# Designing a minibinder against an ABC transporter domain-containing protein

The target was an ABC transporter domain-containing protein from Gammaproteobacteria.

Target sequence: MSALIIQNLHVEYPDKLLFGDVNLKVEDDEIVAVRTQVLDGGTSLLRAIGGYLNGVEGQVFLDDLDLLVDGHATTKHRIGYVYETDGLVSLYNVLHNIGLPLQFHTDLSQEEIWTRVREIGGRLQLEDQIYGLQPFELNDVQTRMVTLARALITRPRLLLVDELEGGMSEEFLAATMETLRAFQREEPMPIIMTTASDVVLEAADRTFSIENCDLLPFELTA

Starting binder sequence: MSSKEKSFLEYISEAAKRFRETMEELEKAIESGELNDEVIERLKRKLMVVVYIVYLAFRVIRGSQ

The predicted pose of the binder on its target:
């Protein structure tokens, strides 16, 4: 039984069809990568799956709960979502930003939250000196990794990642993919990533592309 | 009501509830003369969560704009 089931996903606006009929099942031990080019709608696909887009028809089941119908806040915190415009809270430093989901959703002490923040940050290769920085003081790679840490700290049931690779060396990106795999092995969760990077595509279990408003299998080796 | 509108209302309701509770705690601390650095820092952390919840609410709505 698949952990994530996308059935007949349809998204159409008055002057544009985004997705005609998308169907996909993702197991909780799988990483699925969607190869994207400029203006392919990859961000919109992830938003539709996560329940953050209007006008979406069809069904998206996460463990038998239809994400397109359920608006409960506690369900949303089970979804880790990382994308370029999902900014950090600019008023708070890195340490606080990463810990905010735990402060919201748990009764953990502040010291326990900080311990978990440093633990996950260490696994994502965040250096100690950045925890006191404000978001505007971070470079692009640091910002993406801090956002990823915030998304992962609750050990979500579903992880949606929009173009992680920006600014990262291929070696660093590959190491990050190994880290995501380790998190997935510890607590199974389906992962869907949009990407233009061969590193991400090669690390995924299955790869797709968006063609003619549809999600089609994509082959790395031709 | 759509899933996204339900999410927004859930977040706003939770934020409002937590904000009211935090302000009540602050008022009691002032009235009792117990507003010290530890209480101030705890209240600040509670307000940080309120701001985060509002951020989540607007993230949900922004996807439609």
């Amino acid at each position: 039984m698949s952990a994530l089931i996308i059935q007949n996903l349809h998204v159409e606006y008055p002057d544009k069809l985004l997705f005609g009929d998308v169907n996909l099942k993702v197991e909780d031990d799988e990483i699925v990568a969607v190869r994207t080019q400029v203006l392919d709608g990859g961000t919109s696909l992830l938003r539709a799956i996560g329940g953050y887009l209007n006008g979406v028809e069809g069904q998206v089941f996460l463990d038998d709960l239809d994400l397109l119908v359920d608006g409960h806040a506690t369900t949303k915190h089970r979804i880790g979502y990382v994308y370029e415009t999902d900014g950090l809270v600019s008023l708070y430093n890195v340490l606080h930003n990463i810990g905010l989901p735990l402060q919201f959703h748990t009764d953990l002490s502040q010291e326990e939250i900080w311990t978990r923040v440093r633990e996950i940050g260490g696994r994502l290769q965040l250096e100690d000196q950045i925890y006191g920085l404000q978001p505007f003081e971070l470079n692009d790679v640091q910002t993406r990794m801090v956002t990823l840490a915030r998304a992962l700290i609750t050990r979500p049931r579903l992880l949606l990642v929009d173009e992680l690779e920006g600014g990262m060396s291929e070696e660093f990106l590959a190491a990050t993919m190994e880290t995501l795999r380790a998190f997935q092995r510890e607590e199974p969760m389906p992962i869907i990533m949009t990407t233009a990077s061969d590193v991400v595509l090669e690390a995924a279990d299955r790869t797709f592309s968006i063609e003619n408003c549809d999600l089609l299998p994509f082959e790395l080796t031709a | 009501m759509s899933s996204k509108e339900k999410s927004f209302l859930e977040y706003i309701s939770e934020a409002a509830k937590r904000f009211r509770e935090t302000m009540e705690e602050l008022e009691k601390a002032i009235e009792s003369g117990e507003l010290n650095d530890e209480v101030i820092e705890r209240l600040k952390r509670k307000l940080m969560v309120v701001v985060y919840i509002v951020y989540l609410a607007f993230r949900v709505i922004r996807g439609s704009q």

Binding was never measured; every structure and outcome below came from a predictive model.

## 1. Valine 49 to glutamine

Replacing valine 49 with glutamine, in the binder's second helix, was a predicted downgrade to binding. Neither sequence could be placed reliably on the target, so contacts could not explain the result. The starting sequence remained the working design.

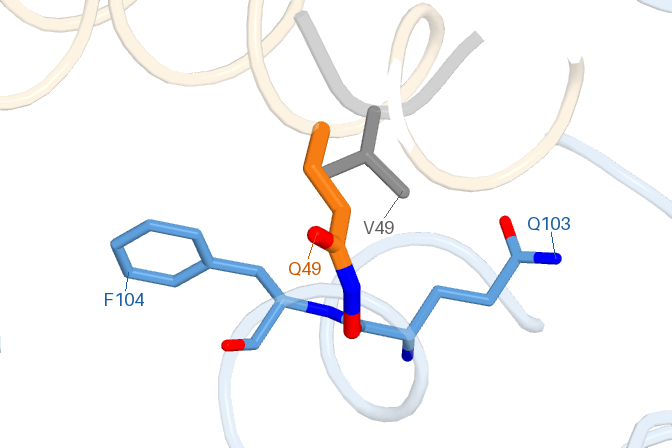
Valine 49 to glutamine is shown with target Gln103 and Phe104, with the old side chain in gray, the new one in orange and target residues in blue. In every panel, a dashed line is a polar contact in that particular model; a bond that most other predictions lack is treated as absent in the text.

## 2. Tyrosine 11 to valine, isoleucine 53 to phenylalanine and serine 64 to histidine

When tyrosine 11 was changed to valine, isoleucine 53 to phenylalanine and serine 64 to histidine, the predicted verdict for binding was impairment. The replacements spanned both helices, but the binder's position stayed uncertain and none could be singled out. All were discarded.

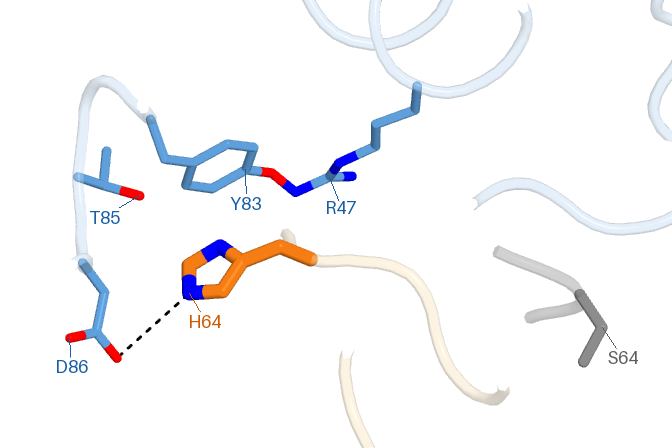
Serine 64 to histidine is shown with target Arg47, Tyr83, Thr85 and Asp86, the old binder overlaid on the new pose.

## 3. Lysine 4 to methionine

Lysine 4 to methionine was favorable for predicted binding. The binder now took up a well-defined position, with Met4, early in the first helix, resting against Asn54 in a target loop. An uncharged, flexible side chain may have been easier to bury there than a charged amine. This variant became the working design.

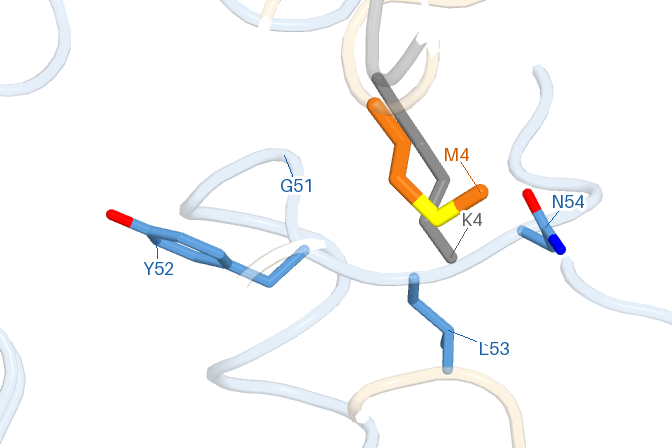
Lysine 4 to methionine is shown with target Gly51, Tyr52, Leu53 and Asn54.

## 4. Tyrosine 55 to histidine, arginine 59 to phenylalanine and valine 60 to histidine

Changing tyrosine 55 to histidine, arginine 59 to phenylalanine and valine 60 to histidine was neutral in the binding prediction. In the second helix, His55 preserved the tyrosine's contacts with target Gly87 and Val89 but lost its hydrogen bond to Arg150. Phe59 removed a positive charge near that arginine and lay against target Tyr83, Asp86 and Gly87. His60 added hydrogen bonds to target Tyr83 and Arg47, while binder Leu56 lost contact with target Phe104. Gains and losses may have cancelled, and the working design was unchanged.

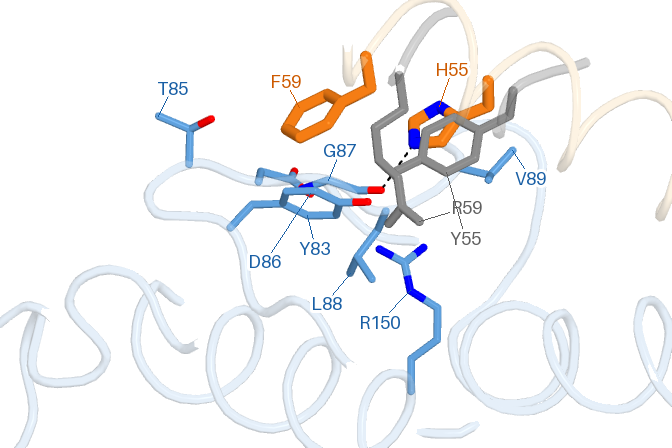
Arginine 59 to phenylalanine and tyrosine 55 to histidine are shown with target Tyr83, Asp86, Gly87, Val89 and Arg150.

## 5. Serine 3 to arginine

With serine 3 changed to arginine, the prediction for binding was essentially no change. Ser3 had made hydrogen bonds to the backbone of target Leu67, Leu68 and Asp70; Arg3 engaged only Leu68. Binder Met4 gained packing on target Gly51 and Tyr52, but binder Ser7 lost a hydrogen bond to target Gly71. The exchange appeared even, and serine stayed.

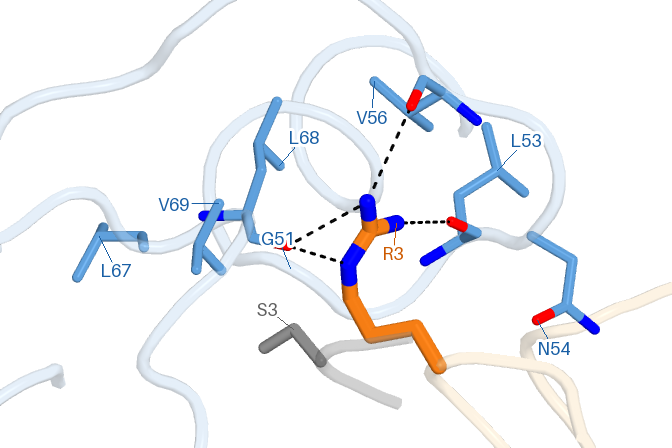
Serine 3 to arginine is shown with target Leu53, Asn54, Leu67, Leu68 and Val69.

## 6. Serine 3 to alanine, methionine 4 to arginine and tyrosine 52 to histidine

Serine 3 to alanine, methionine 4 to arginine and tyrosine 52 to histidine were together strongly unfavorable for predicted binding. The complex no longer had a dependable arrangement. Alanine removed a hydroxyl, arginine restored a positive charge at position 4, and histidine shrank the ring that had covered target Leu100, Pro101 and Phe104. Any of these could have been responsible, and none was kept.

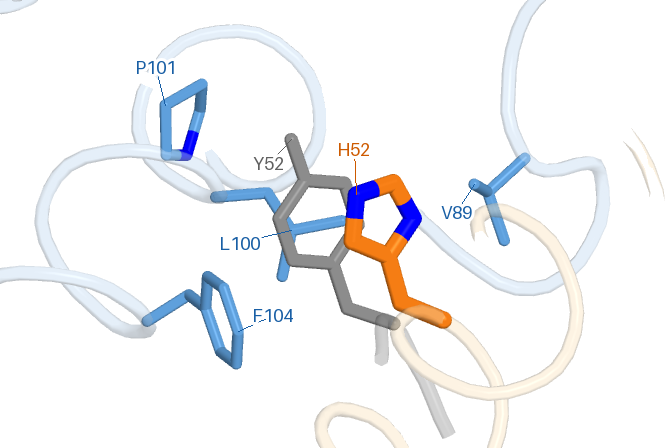
Tyrosine 52 to histidine in the binder is shown with target Val89, Leu100, Pro101 and Phe104.

## 7. Arginine 45 to isoleucine and tyrosine 55 to histidine

Arginine 45 to isoleucine with tyrosine 55 to histidine amounted to a predicted upgrade to binding. Ile45, in the second helix, still touched target Gln110, though without the arginine's hydrogen bond. His55 again retained the hydrogen bond to the target's Gly87 backbone and the packing on Val89, giving up Arg150. Binder Met4 also reached target Tyr52. The contacts did not readily explain the gain, but suggested that the lost hydrogen bonds were dispensable. Both replacements entered the working design.

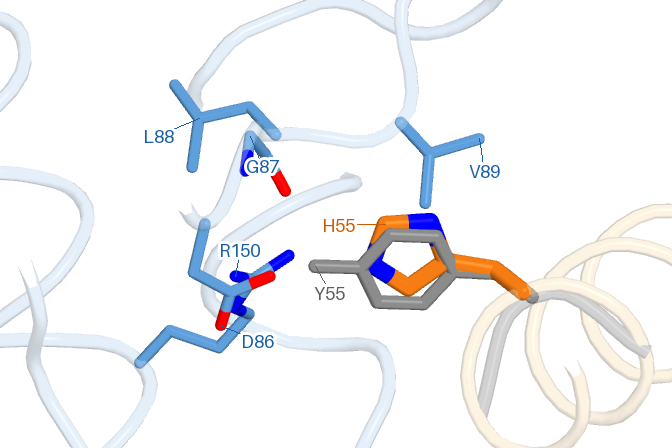
Tyrosine 55 to histidine is shown with target Asp86, Gly87, Val89 and Arg150.

## 8. Arginine 18 to glutamine and leucine 56 to isoleucine

When arginine 18 became glutamine and leucine 56 became isoleucine, the predicted verdict was severe impairment of binding. The binder's placement became unreliable. Both original residues had pressed against target Phe104, one from each helix, and Arg18 had also hydrogen-bonded to its backbone. Shorter glutamine and β-branched isoleucine may have loosened this shared hold, though their effects were not separated. The variant was dropped.

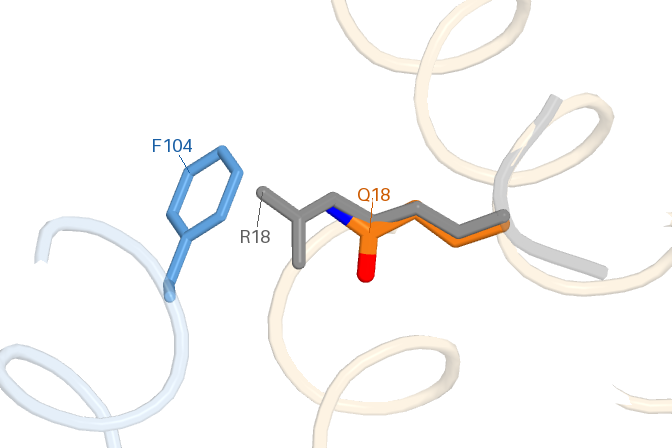
Arginine 18 to glutamine is shown with target Phe104.

## 9. Serine 3 to arginine

Serine 3 to arginine, made in the current working design, was favorable for predicted binding. Here Ser3 had only grazed the target loop from Leu68 to His72, whereas Arg3 lay against Leu68 and hydrogen-bonded to its backbone. Binder Met4 gained contact with target Gly51 and a backbone hydrogen bond to Asn54, although binder Arg59 and Val60 lost some packing.

Unlike in variant 5, the serine had no hydrogen bonds to surrender, which probably explained the different outcome. Arg3 was carried forward.

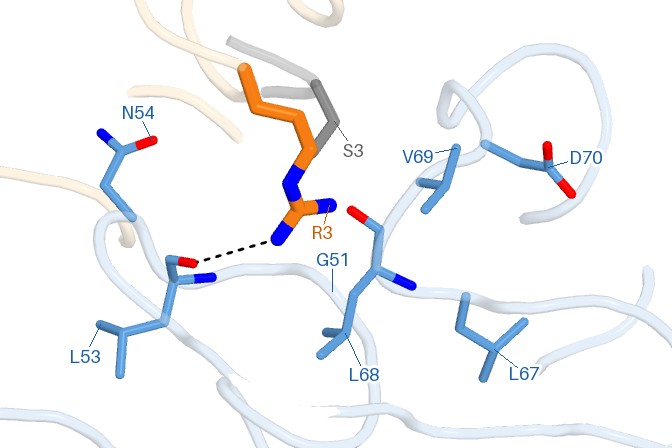
Serine 3 to arginine is shown with target Gly51, Asn54, Leu68 and Asp70.

## 10. Serine 7 to leucine, arginine 59 to phenylalanine and valine 60 to histidine

Serine 7 to leucine, arginine 59 to phenylalanine and valine 60 to histidine formed a predicted upgrade to binding. Leu7 traded the serine's contacts with target His72 for packing against target Tyr52, Ala73 and Lys76. Phe59 relieved the likely repulsion from target Arg150 and covered Tyr83 and Gly87. His60 kept the valine's contact with target Tyr52 and added packing and a hydrogen bond to Tyr83. Binder Arg3 and Glu10 also gained hydrogen bonds.

Phe59 and His60 had appeared in the neutral variant 4, so Leu7 may have mattered, but the background also differed. All three were kept.

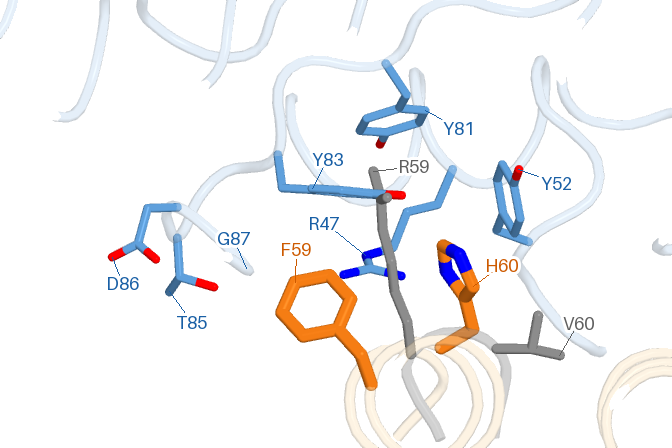
Arginine 59 to phenylalanine and valine 60 to histidine are shown with target Arg47, Tyr52, Tyr83 and Gly87.

## 11. Leucine 56 to isoleucine and histidine 60 to glutamine

With leucine 56 changed to isoleucine and histidine 60 to glutamine, binding was predicted to be impaired. Position 56 made only glancing contact before and after. Gln60 still engaged target Tyr83 but left target Tyr52, and neighboring binder Phe59 came away from Tyr83 and Gly87. A ring at position 60 may have supported this aromatic cluster better, although Ile56 had now appeared in two weaker variants. Neither replacement was retained.

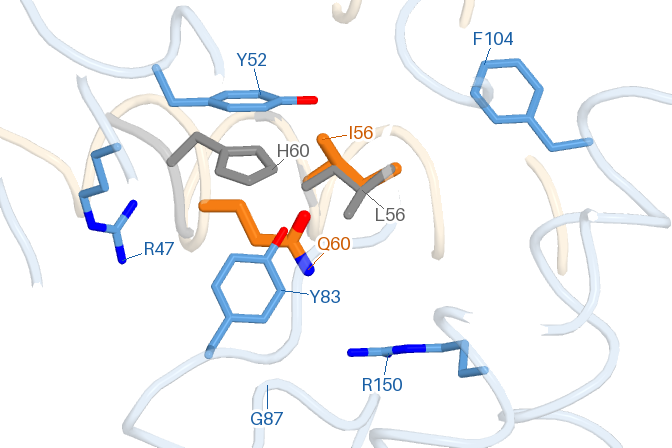
Histidine 60 to glutamine and leucine 56 to isoleucine are shown with target Tyr52, Tyr83, Gly87 and Phe104.

## 12. Serine 64 to alanine

Serine 64 to alanine was neutral for predicted binding. At the end of the second helix, Ser64 had merely brushed target residues including Arg47 and Leu53, and Ala64 made no lasting contact. The hydroxyl apparently contributed little. The working design kept serine.

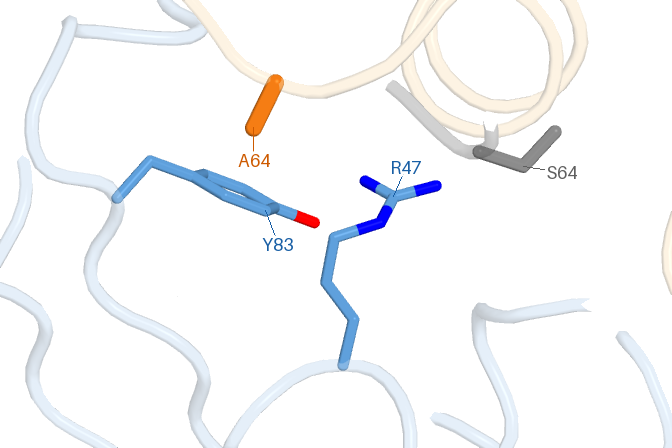
Serine 64 to alanine is shown with target Arg47 and Tyr83, the old binder overlaid on the new pose.

## 13. Glutamate 10 to lysine and isoleucine 53 to serine

Glutamate 10 to lysine with isoleucine 53 to serine was a predicted downgrade to binding. Glu10, in the first helix, had hydrogen-bonded to target His72 and the Ala73 backbone; Lys10 engaged only His72. Small, polar Ser53 scarcely reached target Phe104, against which isoleucine had packed. Binder Tyr11 gained contact with that ring, but binder Leu7 left target Lys76. Either the charge reversal or the lost hydrophobic bulk could have been costly, and the variant was set aside.

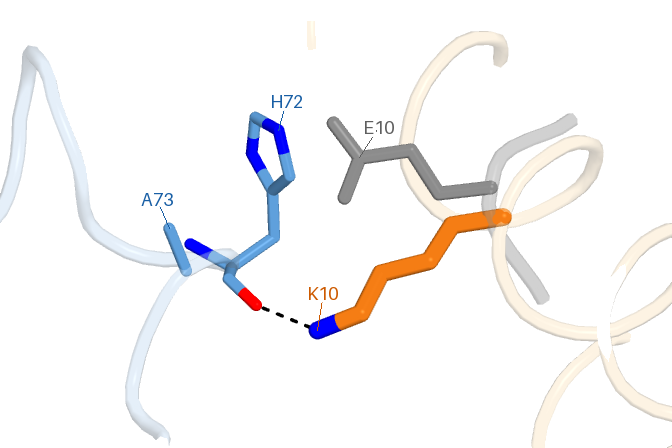
Glutamate 10 to lysine is shown with target His72 and Ala73.

## 14. Glutamate 10 to methionine and tyrosine 52 to tryptophan

When glutamate 10 was replaced by methionine and tyrosine 52 by tryptophan, the predicted verdict for binding was impairment. Met10 touched target Ala73 but lost the glutamate's hydrogen bonds. Trp52 stayed on target Leu100 and Phe104 while exchanging Pro101 for Val89, and binder Met48 lost contact with Leu100. The larger ring may have disturbed the packing, or the missing carboxylate may have mattered more. Both replacements were discarded.

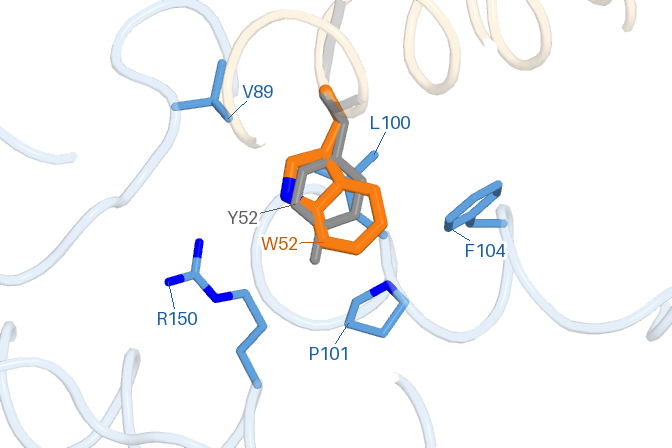
Tyrosine 52 to tryptophan in the binder is shown with target Val89, Leu100, Pro101 and Phe104.

## 15. Glutamate 10 to aspartate and isoleucine 61 to tyrosine

Glutamate 10 to aspartate with isoleucine 61 to tyrosine was favorable for predicted binding. The shorter Asp10 kept the negative charge and the hydrogen bond to the target's Ala73 backbone while releasing His72. Position 61, late in the second helix, had no persistent target contact with either side chain. The contacts therefore left the gain unexplained, and neither replacement could take sole credit. Both joined the working design.

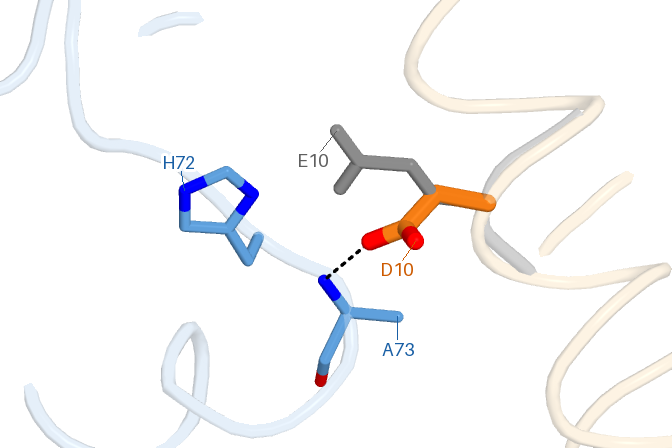
Glutamate 10 to aspartate is shown with target His72 and Ala73.

## 16. Isoleucine 53 to leucine

Isoleucine 53 to leucine was a neutral replacement in the binding prediction. Both side chains packed against target Phe104, suggesting that either branching pattern suited the site. Binder Glu14 lost contact with target Thr74, and binder Leu56 with Phe104, at no evident cost. Isoleucine was retained.

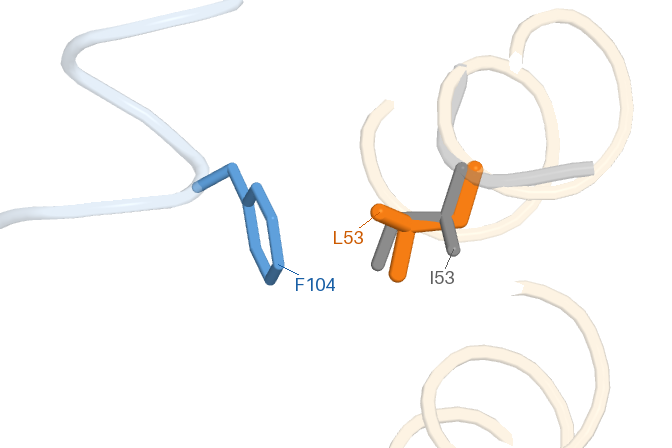
Isoleucine 53 to leucine is shown with target Phe104.

## What the target favored

Variant 15 was the best design overall, with a confidently modelled interface and far better predicted binding than the start. It carried Arg3, Met4, Leu7, Asp10, Ile45, His55, Phe59, His60 and Tyr61.

Final binder sequence: MSRMEKLFLDYISEAAKRFRETMEELEKAIESGELNDEVIERLKIKLMVVVYIVHLAFFHYRGSQ

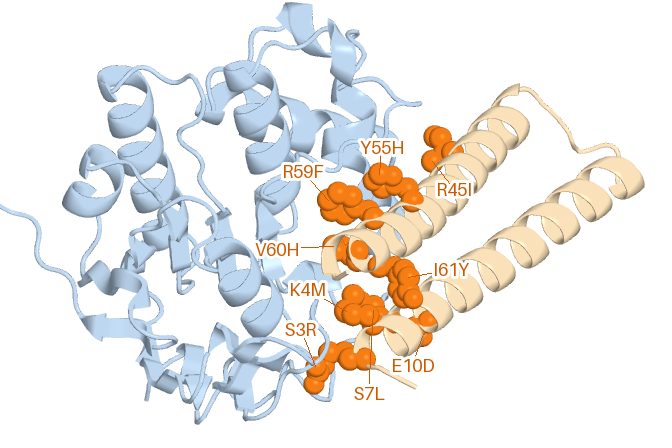
The final complex is shown with the target in pale blue, the binder in pale orange and the side chains that differ from the start as orange spheres.

The predictions favored a largely hydrophobic face against target Leu100, Pro101 and Phe104. Binder Met48, Val49, Tyr52, Ile53 and Leu56 supplied it, with leucine equally acceptable at 53, while Arg18 reached the Phe104 backbone. Further along the second helix, the preferred combination was histidine at 55 against target Gly87 and Val89, and rings at 59 and 60 against target Tyr83.

In the first helix, the predictions favored methionine at 4 and leucine at 7 around target Tyr52, arginine at 3 to reach loop backbone, and an acidic residue at 10 beside target Ala73. Only Met4 and Arg3 improved the prediction as single replacements, and the benefit of Arg3 depended on the background.

Glutamine at 49 was disfavored on its own. Weaker predictions also accompanied changes to binder Arg18, Tyr52 or Leu56, serine or phenylalanine at 53, arginine at 4, glutamine at 60 and loss of the acid at 10. These were best avoided, though each was tested only alongside other replacements.